Substitutions in an antibody Fv against a Finegoldia methyltransferase

The target is the inducible methylated-DNA--protein-cysteine methyltransferase from Finegoldia.

Target sequence: MRDIYKSKIGNILIESDGENITKCEFTDFFVEQGNDEIIEQCKRYLDDYFSGKITGQFDNILIDKSDYTTKILKLVCEIPYGMTATYTDIKEKYEEIFNVKTSARAVGRAIGSNDLMILVPCHRVIGKNNTLTGYKFGIEKKKYLLDLEKNNNLL

Starting Fv, with heavy and light chains each numbered sequentially: VH: EVQLVQSGAEVKKPGSSVKVSCKASGGFFSKHVISWVRQAPGQGLEWMGGIYPGLRYINYAQKFQGRVTITADESTSTAYMELSSLRSEDTAVYYCARNSLRSRSSYTASWGQGTLVTVSS VL: NFMLTQPHSVSESPGKTVTISCTRSSGNIGVNYVYWYQQRPGSAPTTVIYRDDKRPSGVPDRFSGSIDSSSNSASLTISGLKTEDEADYYCQSAQGQNNQKVFGGGTKLTVL

Co-folded model of the target and the binder:
């Protein structure tokens, strides 16, 4: 099942396998609308998110990636709303948990492969000294998402 | 600083089970691996398994697979290790440990005080 | 499965330098981090080296760790030996895919 969620910064393609969201990404493409309960839950989550509510983890996701990439993306999911981490922070946490050496470059490639934007909050991973580096859909969208979270976490 | 405080010593009969607790202070419980290590009298250290509560990632030593269960309760910041079908060779001091990176330039390591489990017939 | 082999015991005089070896039987030691633990008699272990060559806060800089890929081994070096360094020392590493952690057999350091 596929559907389009319309946001202030672009259309978001949502795909589901009936149990989990398998894709959530900005798109310029037209798709035939389909729906299921998980897509509706995802749309309500995105409504809350874009309205500025502090949102937690959306649970019904499927990360269909290599074992390495899945582990990296799950660590990205641990970055709280309104917070950020560096690529080196993710590298060091991976190495601490799994005791297998990796690199910031390999971590960056894994994060860049994310098909579940916002739900896996790769926009919260930034370069050294708070620099905005690499985002699959452009740094303008990354900045928008970060600003949204910062403005609603300042109380 | 993180302190790990374990439950008290236990005397158990063969065939029974023991559940050792490890309470962590200092916050961020779900963000660090808690490892379980045992040491039989006069012997070296032996890794039993570990848990990363944030991802519910649990890893058991192959030797103990099927007899050990490791869990965590985030609401009380407490990890548990349960060893079943106890034998006399399970007599050991059982440790929990937490090795964590607190910041890019700061790494702390904490070990619990140990829990003596004596298995006697 | 792999083993980490340490000498059973080493001894050296105060003020001198000792090196404790930790040799991996199979697989490349450089793929997984090596940790070193100190255990004084009657006490819980403490971590003296993490991630091959780094010291936790509070560990003196006379403790150092290194990796030698050609001999597939790790080493703990303690310089300026003090009597308080008398302890058992354990290395630890991991086996890749299943993250199975393995301790070395331990080395008893005597400071004469």
């Amino acid at each position: 099942m596929r559907d389009i969620y319309k946001s202030k910064i672009g259309n978001i393609l949502i795909e589901s396998d009936g149990e989990n969201i398998t894709k959530c990404e900005f798109t310029d493409f037209f798709v035939e609308q389909g729906n299921d309960e998980i897509i509706e839950q995802c749309k309500r989550y995105l409504d809350d998110y874009f309205s500025g509510k502090i949102t937690g983890q959306f649970d019904n996701i499927l990360i269909d990636k290599s074992d390495y990439t899945t582990k990296i993306l799950k660590l990205v999911c641990e970055i709280p709303y309104g917070m950020t981490a560096t690529y080196t922070d993710i590298k060091e946490k991976y190495e601490e948990i799994f005791n297998v050496k990796t690199s910031a470059r390999a971590v960056g490639r894994a994060i860049g492969s994310n098909d579940l934007m916002i739900l896996v909050p790769c926009h919260r991973v930034i370069g050294k000294n708070n620099t905005l580096t690499g985002y699959k859909f452009g740094i303008e969208k990354k900045k928008y998402l970060l600003d949204l979270e910062k403005n609603n976490n300042l109380l | 600083e993180v302190q790990l405080v374990q439950s008290g010593a236990e005397v158990k009969k063969p065939g029974s089970s023991v559940k050792v607790s490890c309470k962590a202070s200092g916050g961020f419980f779900s963000k660090h691996v808690i490892s379980w290590v045992r040491q039989a009298p006069g012997q070296g250290l032996e890794w039993m398994g570990g848990i990363y509560p944030g991802l519910r990632y649990i890893n058991y030593a192959q030797k103990f697979q099927g007899r050990v269960t490791i869990t965590a309760d985030e609401s009380t910041s407490t990890a548990y290790m349960e060893l079943s079908s106890l034998r006399s060779e399970d007599t050991a001091v059982y440790y929990c440990a937490r090795n964590s990176l607190r910041s890019r330039s700061s790494y702390t390591a904490s070990w619990g005080q140990g829990t003596l489990v004596t298995v006697s017939s | 499965n792999f083993m980490l082999t340490q000498p059973h015991s080493v001894s050296e005089s105060p003020g001198k330098t000792v090196t404790i070896s930790c040799t991996r039987s199979s697989g490349n030691i450089g793929v997984n981090y090596v940790y070193w633990y100190q255990q004084r008699p009657g006490s819980a272990p403490t971590t003296v080296i993490y991630r091959d060559d780094k010291r936790p806060s509070g560990v003196p800089d006379r403790f150092s760790g290194s990796i030698d890929s050609s001999s597939n081994s790790a080493s703990l070096t303690i310089s300026g030996l003090k009597t308080e360094d008398e302890a058992d020392y354990y290395c630890q590493s991991a086996q890749g895919q299943n993250n199975q952690k393995v301790f070395g057999g331990g080395t008893k350091l005597t400071v004469l």

Every structure and binding outcome here comes from computational prediction, not from measurement.

Round 1. Heavy L101Y puts an aromatic ring in CDR-H3, where the leucine rests against target Glu92. Predicted binding is essentially unchanged, and the starting design remains the incumbent, the best so far. The tyrosine still meets Glu92, and its backbone forms a hydrogen bond to target Glu96. Such a bond needs no particular side chain, so the ring probably adds little.

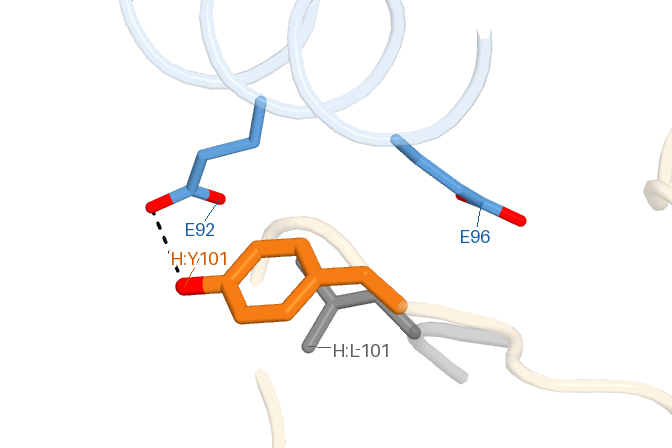
Heavy L101Y beside target Glu92 and Glu96, with the old side chain in gray, the new one in orange and target residues in blue. Throughout, dashed lines are the polar contacts of just the one model drawn; the text follows the consensus of the predictions, so the two can differ.

Round 2. In CDR-L1, light Y33E replaces a tyrosine that hydrogen-bonds to target Glu95 and lies against both that residue and target Lys101. Predicted affinity falls sharply. The variant has no reliable modelled pose, so its contacts are unknown. A likely explanation is that glutamate gives up the ring's packing surface and its hydroxyl donor while bringing a negative charge toward Glu95.

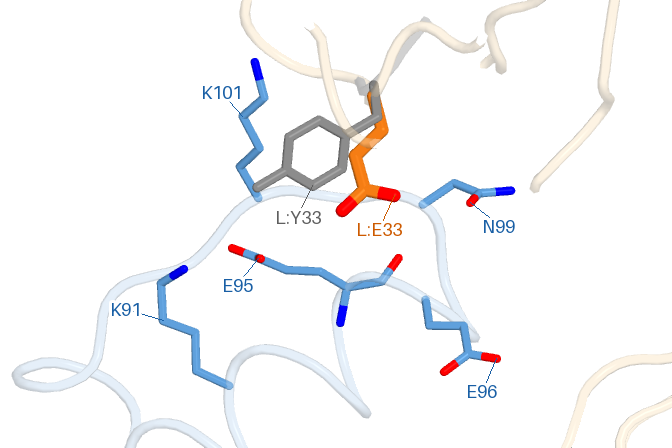
Light Y33E with target Lys91, Glu95, Glu96, Asn99 and Lys101.

Round 3. Heavy Y57M exchanges the CDR-H2 ring that covers target Ile97 and Phe98 for a flexible, nonpolar chain. The variant ranks lower, and its placement on the target is uncertain. Hydrophobicity alone seems insufficient here: a broad, rigid ring may cover these side chains better than methionine can.

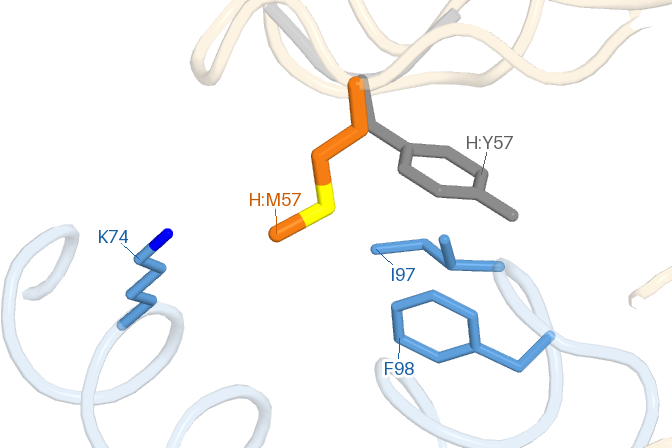
Heavy Y57M with target Lys74, Ile97 and Phe98.

Round 4. Light Y35S shrinks a CDR-L1 residue that only grazes target Asn99. Predicted binding is reduced. The serine makes no consistent contact with the target, but losing so faint a contact hardly explains the result. The tyrosine may instead support neighboring binder residues that do reach the target.

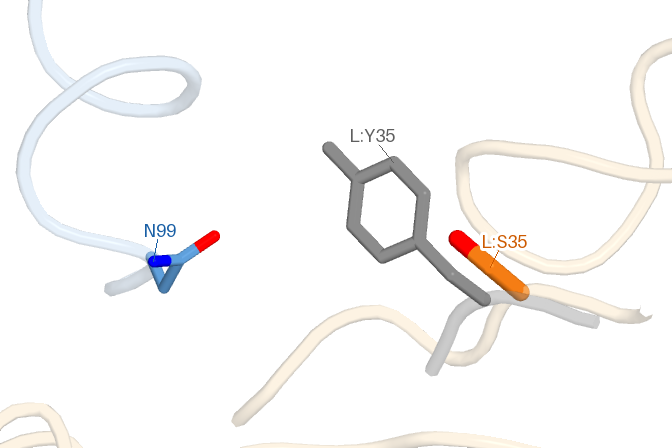
Light Y35S with target Asn99.

Round 5. Heavy S100K/R104T in CDR-H3 is combined with light A94Q in CDR-L3. Neither heavy residue has a lasting target contact, while light Ala94 sits against target Asn99. Predicted affinity is lower. No dependable pose emerges, and the effect cannot be assigned to one substitution. Glutamine might crowd the space that alanine fills, or the heavy changes might disturb their loop.

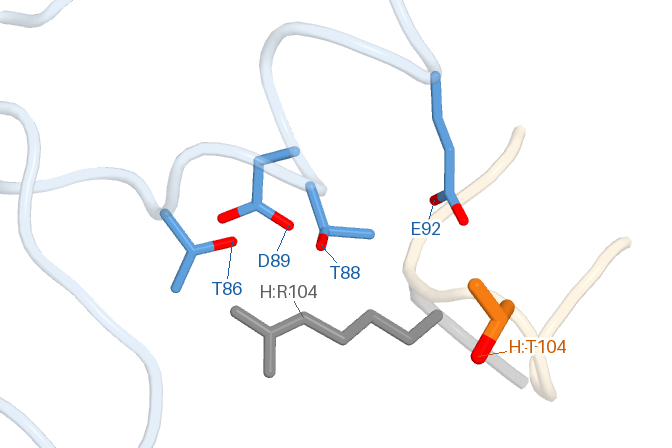
Heavy R104T with target Thr86, Thr88, Asp89 and Glu92.

Round 6. Light D52Q substitutes a neutral amide for the CDR-L2 aspartate that forms a salt bridge with target Lys101. This is predicted to impair binding severely. The complex cannot be modelled with confidence, but loss of the charge pair is the probable cause. Glutamine can accept a hydrogen bond from lysine, yet it cannot balance the positive charge.

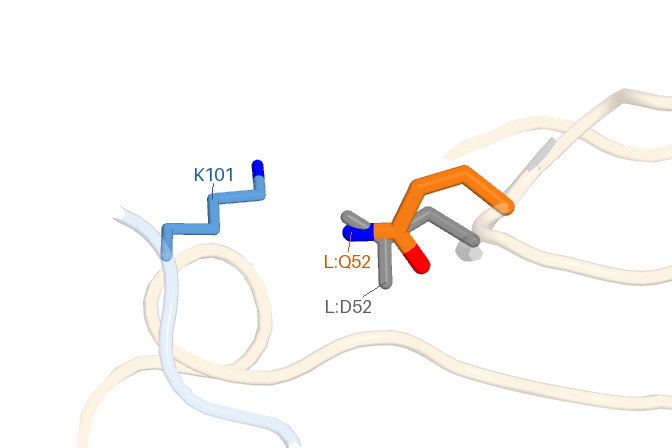
Light D52Q with target Lys101.

Round 7. Light R51K alters the adjacent CDR-L2 position, where arginine leans on target Glu92 and hydrogen-bonds to its backbone. The variant ranks about level with the starting design, which stays the incumbent. Lysine trades those contacts for a salt bridge with target Glu95. Either cation appears able to find a partner on this acidic stretch of helix.

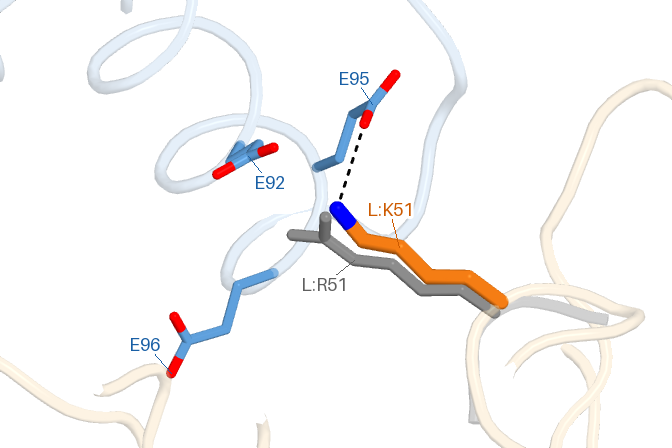
Light R51K with target Glu92, Glu95 and Glu96.

Round 8. Heavy S105G accompanies light V31R/N99Y. Heavy Ser105 in CDR-H3 has no regular target contact, and light Val31 in CDR-L1 pairs backbone to backbone with target Lys101. Light Asn99 in CDR-L3 hydrogen-bonds to the backbone of target Ile97 and touches target Phe98. Predicted affinity rises, and all three substitutions enter the new incumbent. Light Tyr99 gives up the bond to Ile97, but hydrogen-bonds to target Asp67 and nestles against target Lys71, Phe98 and Val100. Heavy Gly105 stays clear of the target, and light Arg31 only brushes Lys101 in this model. The tyrosine's wider reach is a plausible source of the gain, although the round does not isolate it.

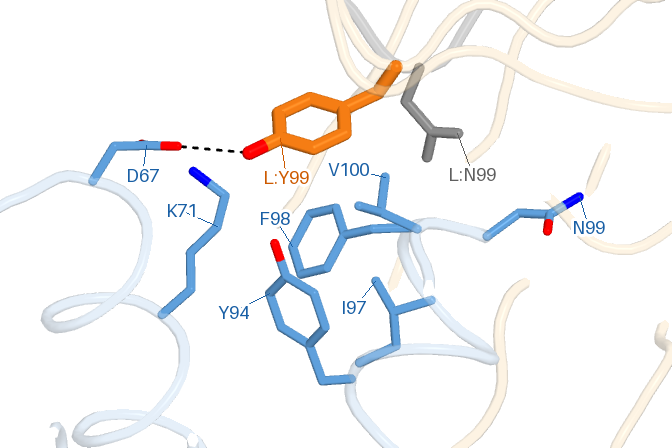
Light N99Y with target residues including Asp67, Lys71, Phe98 and Val100.

Round 9. Heavy S100G removes a CDR-H3 side chain at a position that, in the incumbent, just skims target Glu96. Predicted binding is about the same, so serine is retained. Glycine keeps the same marginal contact, which suggests that the serine hydroxyl contributes little.

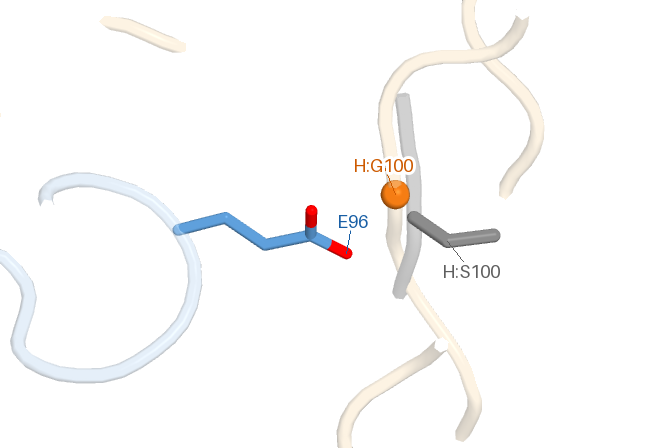
Heavy S100G with target Glu96.

Round 10. Heavy N99L replaces a polar CDR-H3 residue, also in only faint contact with target Glu96, with a nonpolar one of similar size. Predicted affinity falls. Leucine is just as peripheral, so the target contacts offer no explanation. The amide may help organize the loop through hydrogen bonds within the antibody.

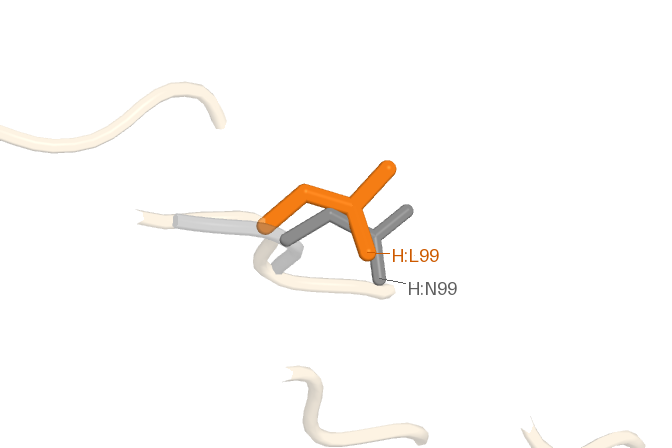
Heavy N99L, with no target residue near enough to be drawn.

Round 11. Heavy L55I swaps a CDR-H2 leucine for its isomer where it lies against target Lys74, Leu75 and Glu78. Predicted binding is greatly improved, and the variant becomes the incumbent. Isoleucine touches the same residues, so no new partner accounts for the gain. Its side chain branches closer to the backbone, which may fit the helix surface more snugly or restrain the loop in a useful shape.

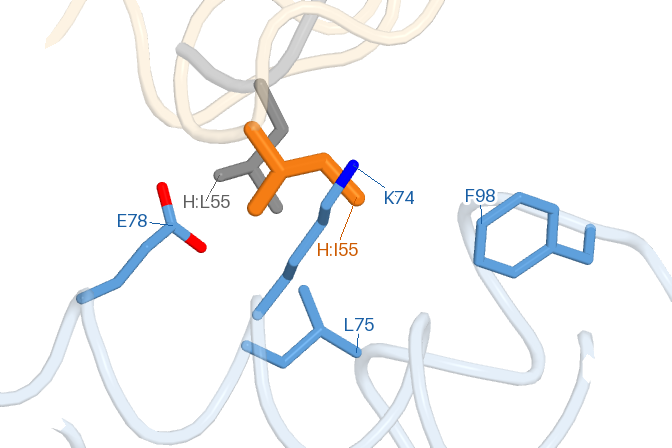
Heavy L55I with target Lys74, Leu75, Glu78 and Phe98.

Round 12. Heavy Y52H/Y57V/S100T changes two CDR-H2 tyrosines and a CDR-H3 serine. Heavy Tyr52 hydrogen-bonds to target Glu78 and presses against it and target Lys93 and Ile97. Heavy Tyr57 covers target Ile97 and Phe98, while heavy Ser100 scarcely reaches target Glu96. The combination ranks far lower and yields no trustworthy pose. Shrinking both aromatic side chains plausibly strips away the packing around Ile97, though the individual effects cannot be separated.

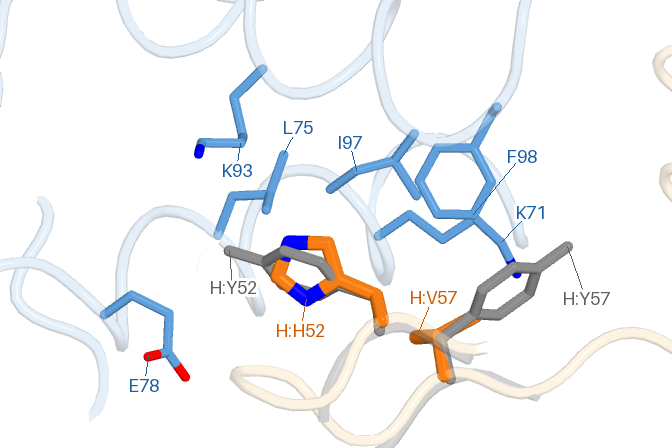
Heavy Y52H/Y57V with target Lys71, Leu75, Glu78, Lys93, Ile97 and Phe98.

Round 13. Light R31Y/D52E/Y99A involves every light-chain CDR. In the current incumbent, light Arg31 shares a main-chain hydrogen bond with target Lys101, and light Asp52 pairs with that lysine's charge. Light Tyr99 bonds to target Asp67 and contacts target Lys71, Phe98 and Val100. Predicted affinity is lower. Light Tyr31 and Glu52 preserve the interactions with Lys101, whereas light Ala99 reaches only Phe98. The missing ring at light position 99 is thus the most visible suspect, but the other substitutions may share the cost.

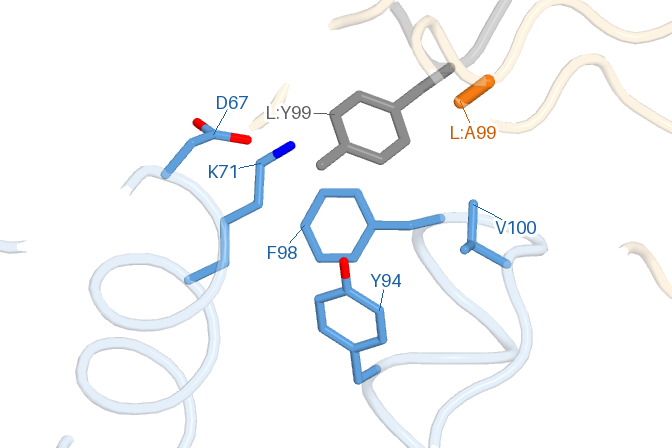
Light Y99A with target Asp67, Lys71, Tyr94, Phe98 and Val100.

Round 14. Heavy Y52F deletes only the hydroxyl of the tyrosine that hydrogen-bonds to target Glu78 and lies among target Glu78, Lys93 and Ile97. Predicted binding is strongly reduced. Phenylalanine keeps the packing with Lys93 and Ile97 but loses Glu78 altogether. Because the chemical change is so small, it points to the bond between hydroxyl and carboxylate as an important anchor.

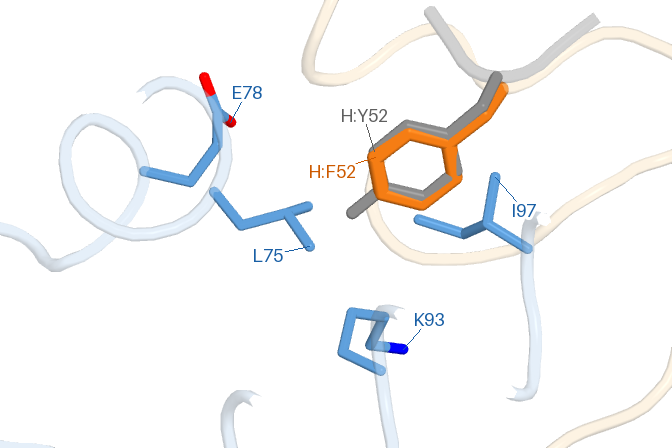
Heavy Y52F with target Leu75, Glu78, Lys93 and Ile97.

Round 15. Light G96S adds a small side chain in CDR-L3, where glycine makes glancing contact with target Val100. The substitution is predicted to improve binding and is carried into the incumbent. Serine now sits against Val100. It probably fills a small gap, and it may also make the loop less flexible.

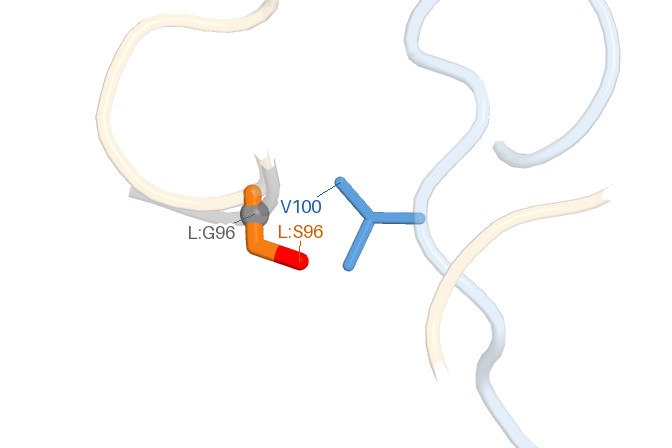
Light G96S with target Val100.

Round 16. Heavy Y57A cuts the side chain over target Ile97 and Phe98 back to a methyl group. Predicted affinity is much lower. Alanine still touches Phe98 but no longer reaches Ile97. Taken with the methionine variant and the combination containing valine, this suggests that the position needs a broad ring to span both target residues.

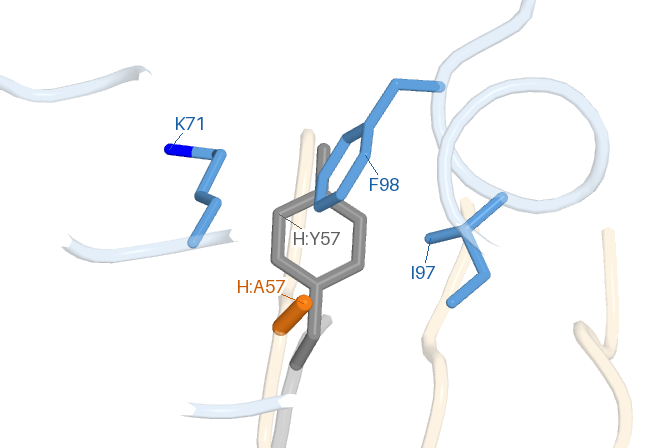
Heavy Y57A with target Lys71, Ile97 and Phe98.

Round 17. Heavy L101D introduces a negative charge where the incumbent's leucine contacts target Glu92 and bonds through its backbone to target Glu96. Predicted binding is effectively unchanged, and leucine stays. Aspartate rests against Glu96 instead, while light Arg51 comes near the similarly charged target Lys91. Neither pairing of like charges brings an evident net penalty, perhaps because solvent screens them. With tyrosine also tolerated, side-chain identity seems to matter little here.

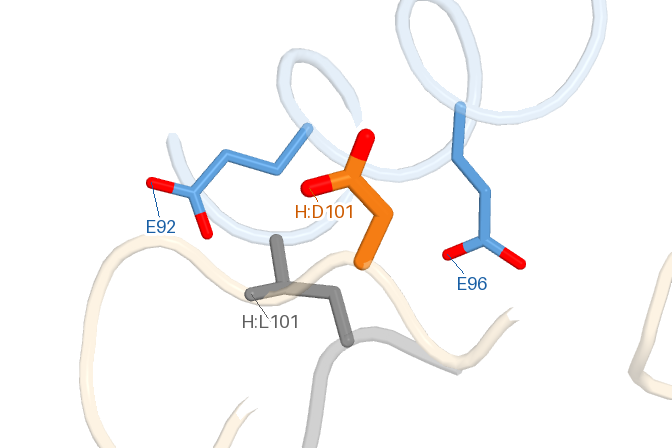
Heavy L101D with target Glu92 and Glu96.

The best design overall is the incumbent from round 15, which carries heavy L55I/S105G and light V31R/G96S/N99Y. It ranks far higher than the starting design, and its interface is predicted with confidence.

Final sequences: VH: EVQLVQSGAEVKKPGSSVKVSCKASGGFFSKHVISWVRQAPGQGLEWMGGIYPGIRYINYAQKFQGRVTITADESTSTAYMELSSLRSEDTAVYYCARNSLRSRGSYTASWGQGTLVTVSS VL: NFMLTQPHSVSESPGKTVTISCTRSSGNIGRNYVYWYQQRPGSAPTTVIYRDDKRPSGVPDRFSGSIDSSSNSASLTISGLKTEDEADYYCQSAQSQNYQKVFGGGTKLTVL

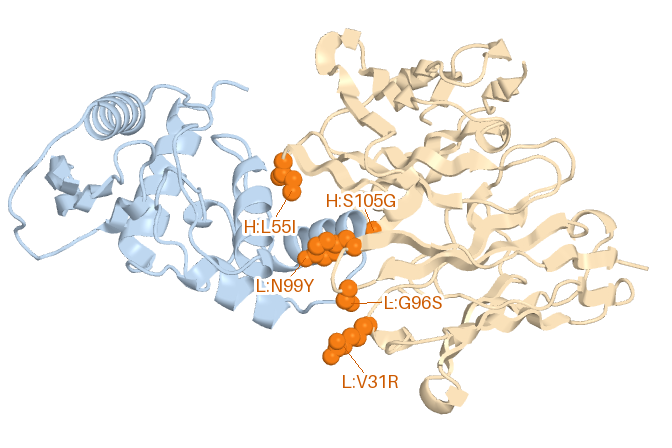
The whole final complex, with the target in pale blue, the binder in pale orange and the side chains that differ from the start as orange spheres.

On the heavy chain, the predictions favor a closely fitted CDR-H2 against the target's helices. Position 52 calls for tyrosine, with its hydroxyl directed at target Glu78, and position 57 does best with tyrosine across target Ile97 and Phe98. At position 55, isoleucine is strongly preferred to leucine against target Lys74, Leu75 and Glu78.

On the light chain, they favor Tyr33 between target Glu95 and Lys101, together with a negative charge at position 52 for that lysine, aspartate being the best supported choice. Light residues 30 and 31 hold Lys101 through their backbones. In CDR-L3, serine at 96 suits target Val100, and the best designs have tyrosine at 99 reaching target Asp67, Lys71, Phe98 and Val100, although that tyrosine is never tested alone.

Heavy position 101 tolerates varied side chains, heavy 100 accepts glycine and light 51 accepts lysine, all without predicted gain. The predictions argue against replacing the interface tyrosines, even with phenylalanine at heavy 52, and against neutralizing light Asp52. They also favor keeping light Tyr35 and heavy Asn99, where the substitutions tried lower predicted affinity even though these residues hardly meet the target.